Client: The target is elongation factor 1-beta: MGEVIIGFKIYPKAVETDLEQLRGEIGKGLPSQARVHMSRFEPIAFGLNALLMDIIIPEQGELADKVEEIIRSNANVENVEVLSQRRVLKL
The starting nanobody is: QVQLVESGGGLVQAGGSLRLSCAASGRTDSIKAMGWFRQAPGKERDIVAAILLETGLTYYADSVKGRFTISRDNAKNTVYLQMNSLKPEDTAVYYCNAKYKDLGSGESENSWGQGTQVTVSS

Predicted starting complex, target first:
């Protein structure tokens, strides 16, 4: 059973959104099969930042959509994009 | 290169409205985001509103939420800032900025307009 890493670009609701707090809220809301691999803040424009999160999940058909919906439904998230999806190579 | 020309500033009574325009020219298809900034005397230049051109998402400073609206007219490469319920603390020089990708260097670049004065009297 393999795992995938999905990279999400998360746009906050406001310029003033606390991205540290948003990162924590999203992490706590993830299903038990998911884990955060990496996260960072990326400048978008004009001092506005996006939250980038790489999330590892088992390769199950519905789980990726579930994670995206959890992120999109957060009250402090305006929008989310999937930037990448790649398999975790286990050697 | 991207050139920006602001217009629409002026003197207005508190509670009034103004609409600023920022006309972009040059390599406008490379623009990724446009925004309005303002600088009051003795203060830093602060973001007021931004629009991300690919997504259409808009963002506002807390101090202007519900009063200001940024919008875009794609046909004219123009971004607007509708300013309603103006207050004396909105008095500032307002600058348009465009963030774009320079094809030569591949790096993100900014262009600034020359600014337009907005003065709100009590």
């Amino acid at each position: 059973m393999g795992e995938v890493i999905i990279g999400f670009k998360i746009y906050p609701k406001a310029v003033e959104t606390d991205l540290e707090q948003l990162r924590g809220e999203i992490g706590k809301g993830l299903p038990s099969q998911a884990r955060v691999h990496m996260s960072r803040f990326e400048p978008i424009a004009f001092g506005l930042n996006a939250l980038l999160m790489d999330i590892i999940i088992p390769e199950q058909g519905e789980l990726a959509d579930k994670v995206e919906e959890i992120i999109r439904s957060n009250a402090n998230v305006e929008n989310v994009e999937v930037l990448s999806q790649r398999r975790v190579l286990k050697l | 290169q991207v050139q920006l020309v602001e217009s629409g500033g002026g003197l207005v009574q508190a509670g009034g409205s103004l609409r600023l325009s920022c006309a972009a020219s040059g390599r406008t298809d490379s623009i990724k985001a446009m925004g309005w900034f303002r600088q009051a005397p003795g203060k830093e230049r602060d973001i007021v509103a931004a629009i991300l051109l690919e997504t259409g998402l808009t963002y506002y400073a807390d101090s202007v939420k519900g009063r200001f609206t940024i919008s875009r007219d794609n046909a004219k490469n123009t971004v607007y800032l509708q300013m309603n319920s103006l207050k004396p603390e909105d008095t500032a020089v307002y600058y348009c900025n465009a963030k774009y990708k320079d094809l030569g260097s591949g790096e993100s670049e900014n262009s600034w307009g020359q600014g337009t004065q907005v003065t709100v009297s009590s």

Consultant: All structures and binding outcomes here are predictions from modelled complexes of the two proteins, not measurements.

Client: Numbering sequentially along each chain, how would the binder changes G35Y and L57F affect engagement?

Consultant: They weaken predicted engagement. In the starting design, G35 in CDR1 only grazes the target's loop residue F46, while L57 in CDR2 rests against target Y11 and N79. The variant has no reliable pose. Two new aromatic rings may crowd the interface, though neither is tested alone.

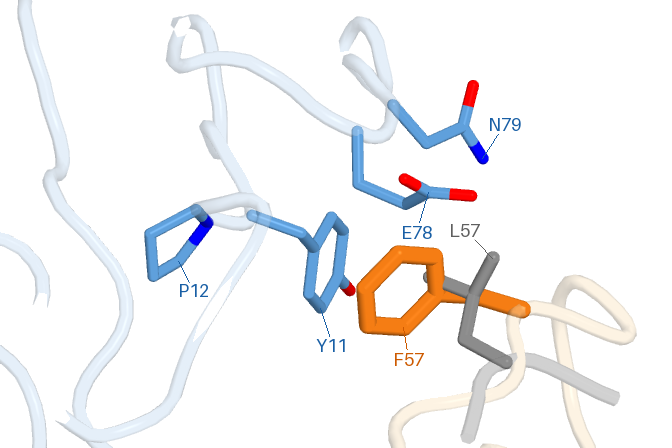
L57F beside target Y11, P12, E78 and N79, with the old side chain gray, the new one orange and target residues blue. Dashes in these pictures mark polar contacts in a single prediction; the discussion ignores those that don't recur across predictions.

Client: What's the likely effect of Y59S with K99L?

Consultant: Likely a loss in predicted binding. Y59 in CDR2 hydrogen-bonds to the target's P12 backbone and lies against K13, A14 and L48. K99 in CDR3 hydrogen-bonds to the target's I44 backbone and touches A45 and F46. The model cannot place this variant with confidence. Serine probably leaves too much surface uncovered, but K99L may contribute too.

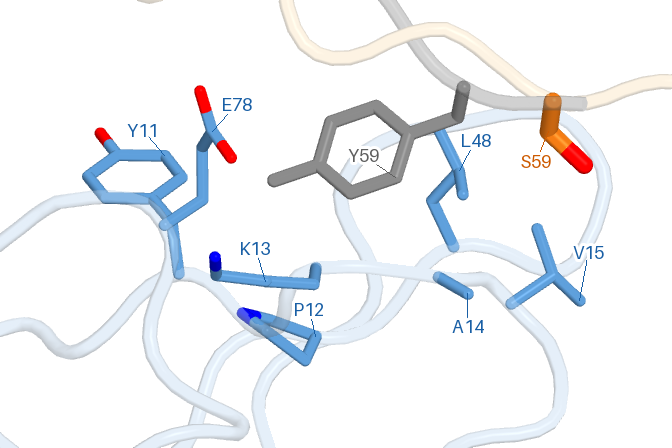
Y59S with target Y11, P12 to V15, and L48.

Client: Should I expect A33D, A50G, N97R and N110L to leave binding intact, or change it?

Consultant: Change it for the worse, by prediction. Binder A33 in CDR1, A50 in CDR2 and N97 in CDR3 all contact target F46, and N110 in CDR3 brushes it. No dependable pose emerges. Putting charges beside a hydrophobic ring is a plausible cost, since they would have to shed water.

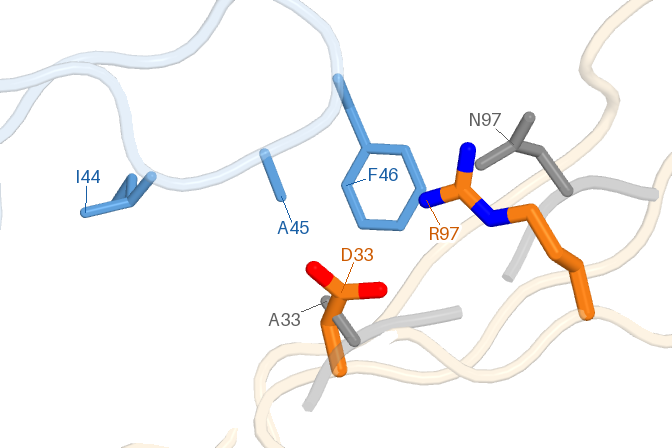
A33D and N97R with target I44, A45 and F46.

Client: How would A50R alone affect engagement?

Consultant: It weakens modelled engagement and leaves the pose uncertain. Alanine's methyl group sits directly against target F46, so I infer that a long, charged arginine suits neither the space nor its nonpolar character.

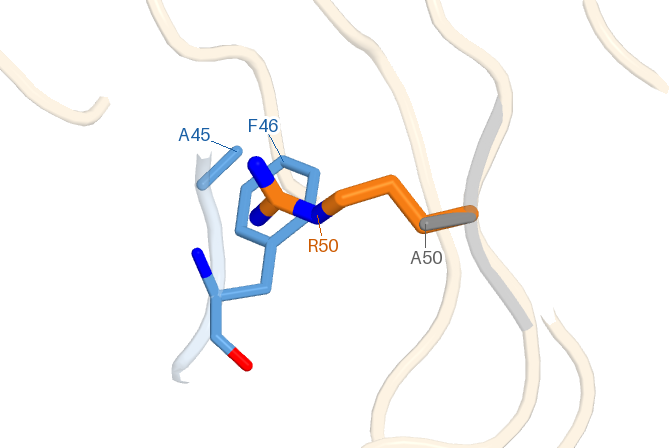
A50R laid onto the earlier design's pose, with target A45 and F46.

Client: What's the likely effect of Y59H?

Consultant: Likely a drop in predicted binding, with no trustworthy pose. Histidine is still aromatic, but smaller and more polar than tyrosine. It may be a poor cover for the target's A14 and L48, and may not reach the P12 backbone.

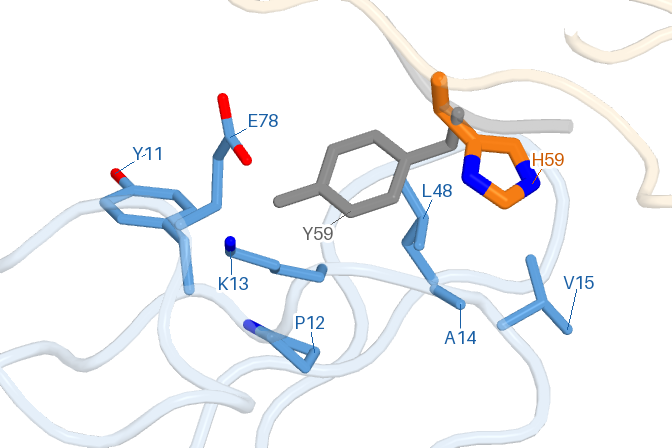
Y59H with target Y11, P12 to V15, and L48.

Client: Should I expect A50S, L52E, T55S and N97D to preserve binding or alter it?

Consultant: Alter it, with a predicted loss. Binder A50 and N97 flank target F46. In CDR2, L52 lies against target Y11 and I44, while T55 skims Y11 and E81. The variant settles into no clear pose. Adding a hydroxyl and two acids to this largely nonpolar surface probably hurts, though their shares cannot be separated.

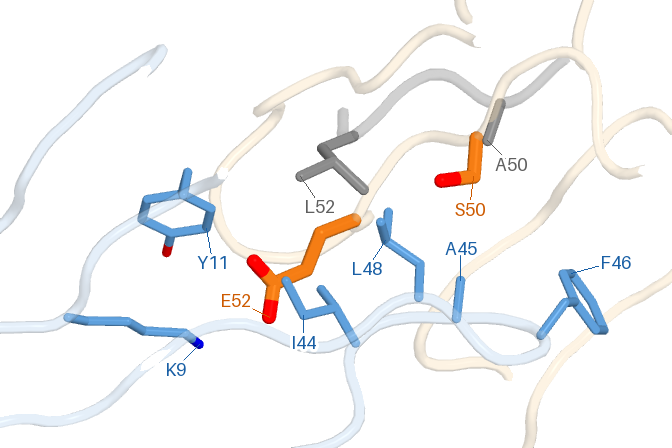
L52E and A50S with target Y11, I44, F46 and their neighbours.

Client: How would L57I affect engagement?

Consultant: It strengthens predicted engagement, and this variant replaces the starting design as the incumbent. Leucine touches Y11 and N79 on the target's strands, while isoleucine touches Y11 and E78. Branching nearer the backbone may fit this setting better, but such a small shift in contacts hardly explains the gain.

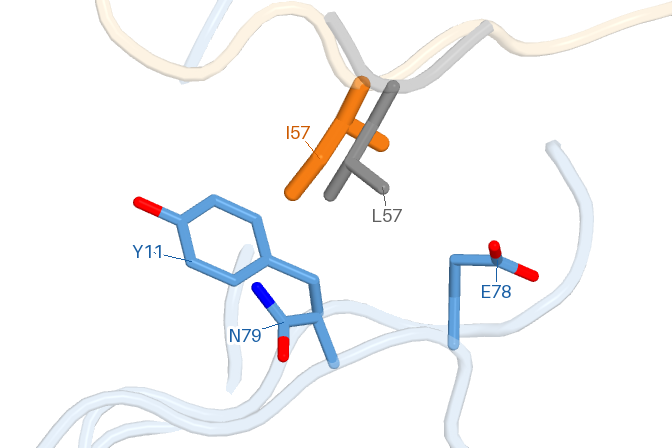
L57I with target Y11, E78 and N79.

Client: What's the likely effect of A33G with N97H?

Consultant: Likely a large loss in modelled binding against the incumbent. Both binder residues contact target F46 beforehand, and the variant cannot be positioned reliably. Glycine removes a methyl group and loosens the backbone, while histidine brings a bulkier ring. Either could disturb the seat for F46.

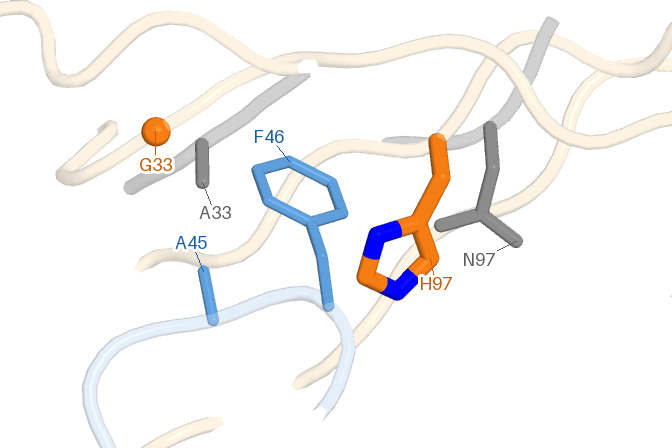
A33G and N97H with target A45 and F46.

Client: Should I expect T55L, Y59I, K99Y and S108F to leave binding intact, or change it?

Consultant: Change it for the better, by prediction, and all four carry forward. L55 rests on target Y11 and E81, which threonine only skimmed. I59 gives up tyrosine's hydrogen bond and its contacts with target P12 and K13, but keeps A14, V15 and L48. Y99 touches target A45 and F46, as lysine did, and CDR3 position 108 makes no lasting contact either way.

In the binder's framework, I47 gains contacts with target V15 and L48, and Y60 forms a backbone-to-backbone hydrogen bond with V15. Closer seating against that loop may explain the gain, but no single change can take the credit.

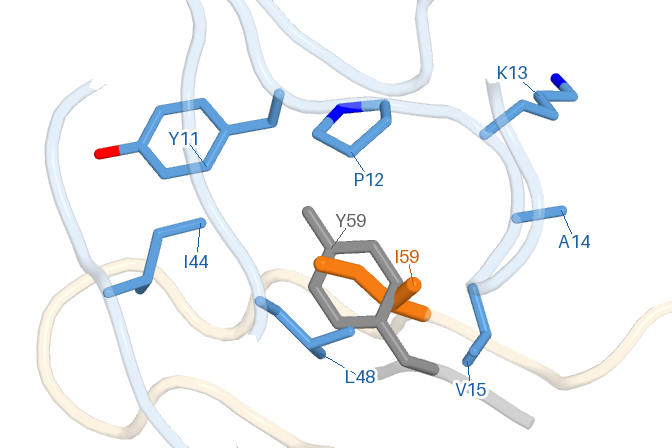
Y59I with target P12 to V15, I44 and L48.

Client: How would T58N affect engagement?

Consultant: Predicted engagement is about the same, so the incumbent keeps T58. Threonine and asparagine at this CDR2 position both just graze target E78, suggesting that little depends on the choice between them.

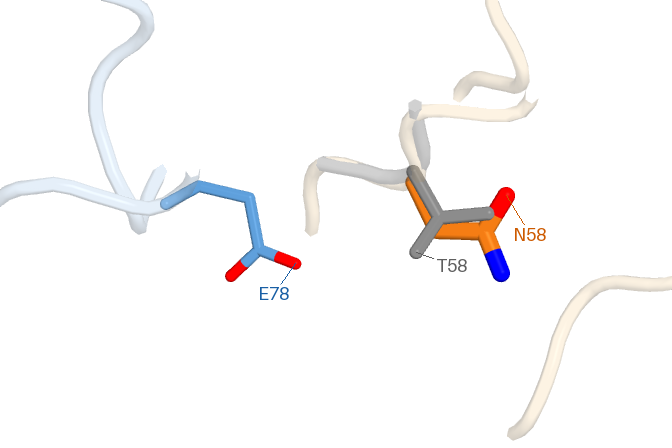
T58N with target E78.

Client: What's the likely effect of G35M with E54R?

Consultant: Likely a large gain in predicted binding, making this the new incumbent. M35 reaches target A45 and F46, where glycine offered almost nothing. A flexible methionine may fill space that a rigid tyrosine cannot. In CDR2, E54 had no stable contact, whereas R54 forms a salt bridge with target E81, despite the like charge of target K9 nearby.

The surroundings shift too. Binder A33 and I47 leave F46, and I47 also trades target L48 for G47. Binder I59 picks up target P12, and framework K65 picks up A14. Both changes plausibly help, but neither is isolated.

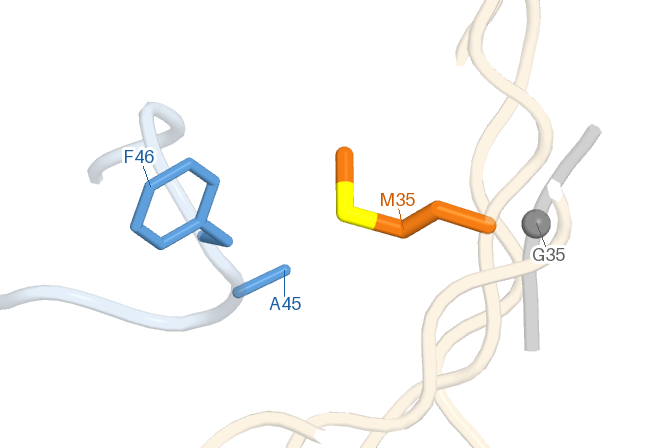
G35M with target A45 and F46.

Client: Should I expect the reversal I57L to preserve binding or alter it?

Consultant: Preserve it, as modelled, and I57 stays. Leucine keeps isoleucine's current contacts with target Y11 and N79 and adds E78, while binder L55 regains target E81. The extra contacts bring no clear benefit, and isoleucine's earlier advantage apparently depends on its surroundings.

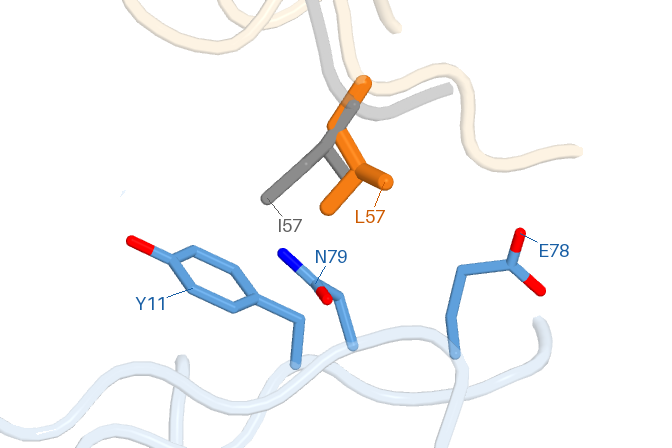
I57L with target Y11, E78 and N79.

Client: How would A33I with Y99V affect engagement?

Consultant: It weakens predicted engagement sharply. Position 33 moves from target A45 to I44, and the short V99 scarcely reaches I44 and A45, which tyrosine covered. Binder M35 loses target F46, I59 loses P12, and K65 loses A14. Adding bulk at one position while removing it at the other may tilt the binder, loosening its hold on both target loops.

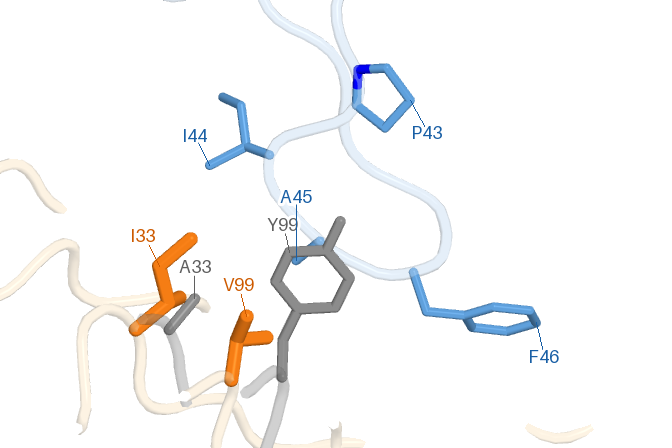
Y99V and A33I with target P43, I44, A45 and F46.

Client: What's the likely effect of L52F, R54Q, L55M and I59Y?

Consultant: Likely a large loss in computed binding. F52 keeps target I44 but trades Y11 for A45 and L48. Neutral Q54 loses the salt bridge to target E81, and M55 keeps Y11 while adding N79. Y59 restores the hydrogen bond to target P12 and the contact with K13.

However, binder Y60 and K65 lose their hydrogen bonds to the target's V15 and K13 backbones, and I47 loses target G47. The larger rings may hold the framework away from the target, although the missing salt bridge could matter as much.

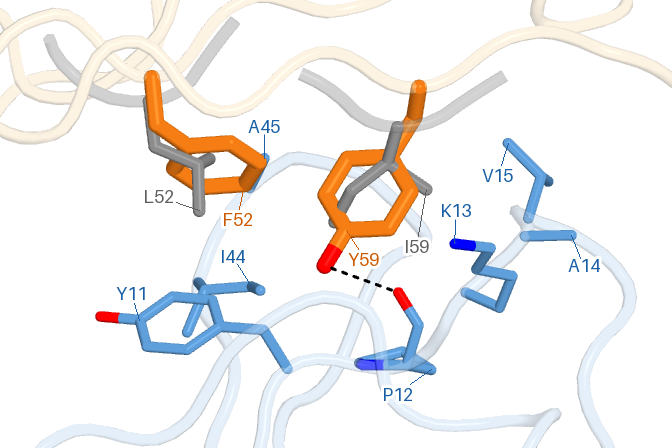
I59Y and L52F with target Y11, P12 to V15, I44 and A45.

Client: Should I expect Y99H to leave binding intact, or change it?

Consultant: Leave it about intact, by prediction, so the incumbent keeps Y99. Histidine stays against target A45 but loses I44. That suggests the I44 contact and tyrosine's hydroxyl are dispensable, and a smaller ring is enough here.

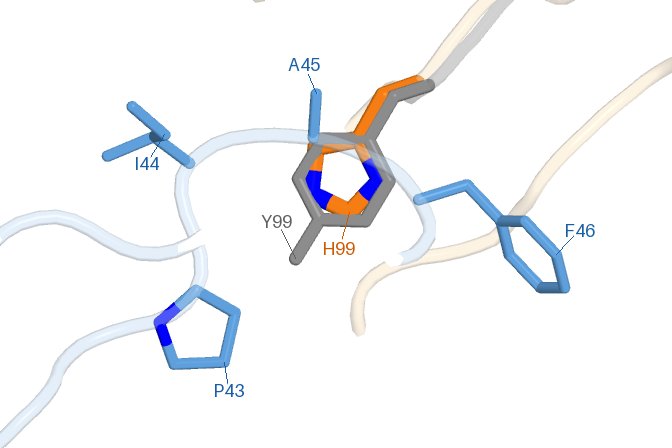
Y99H with target P43, I44, A45 and F46.

Client: How would I59L affect engagement?

Consultant: It greatly weakens modelled engagement. Isoleucine contacts target P12, A14, V15 and L48, while leucine retains only P12. Binder K65 also loses target A14, and a new contact between M35 and target L48 does not compensate. The two side chains are equal in size and similarly hydrophobic, so shape is the probable cause: isoleucine's branch near the backbone seems to fit this patch.

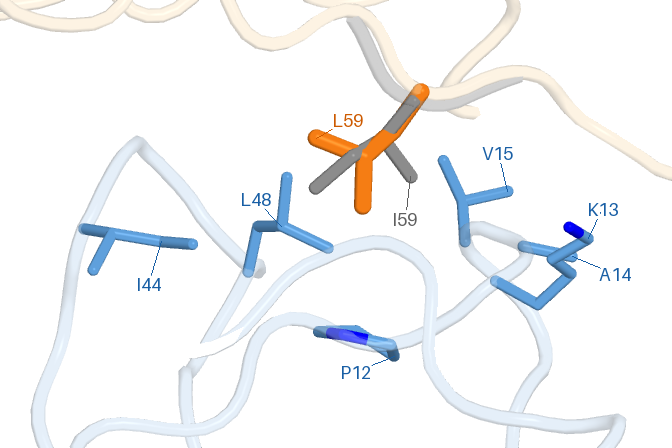
I59L with target P12 to V15, I44 and L48.

Client: Which design comes out best overall?

Consultant: The incumbent carrying G35M, E54R, T55L, L57I, Y59I, K99Y and S108F. It has a confidently modelled interface and is predicted to bind far better than the start.

Its sequence is: QVQLVESGGGLVQAGGSLRLSCAASGRTDSIKAMMWFRQAPGKERDIVAAILLRLGITIYADSVKGRFTISRDNAKNTVYLQMNSLKPEDTAVYYCNAYYKDLGSGEFENSWGQGTQVTVSS

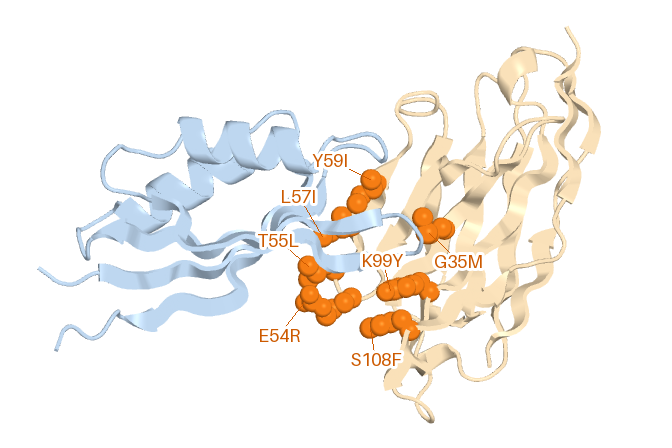
The final complex, with the target pale blue, the binder pale orange and side chains that differ from the start as orange spheres.

Client: What does this target want from a binder?

Consultant: The predictions favor a fitted, mostly nonpolar surface with polar contacts alongside it. Target F46 sits among binder M35, F37, N110 and W112, with a small A33 and a ring at 99, tyrosine or histidine, against neighbouring A45. Target Y11 is covered by aliphatic side chains: L52, L55 and either isoleucine or leucine at 57.

Target P12, A14, V15 and L48 favor isoleucine at binder position 59, while framework Y60, D62 and K65 secure the K13 to E16 loop through hydrogen bonds involving backbone atoms. Arginine at 54 supplies a positive partner for target E81. The support for M35, R54 and L55 comes only from combined changes, and F108 has no evident role.

The clearest things to avoid are arginine at 50 and histidine or leucine at 59, each predicted to weaken binding on its own. With less certainty, the models also argue against new charges around target F46, large rings at binder 35, 52 or 57, and replacing A33 or N97.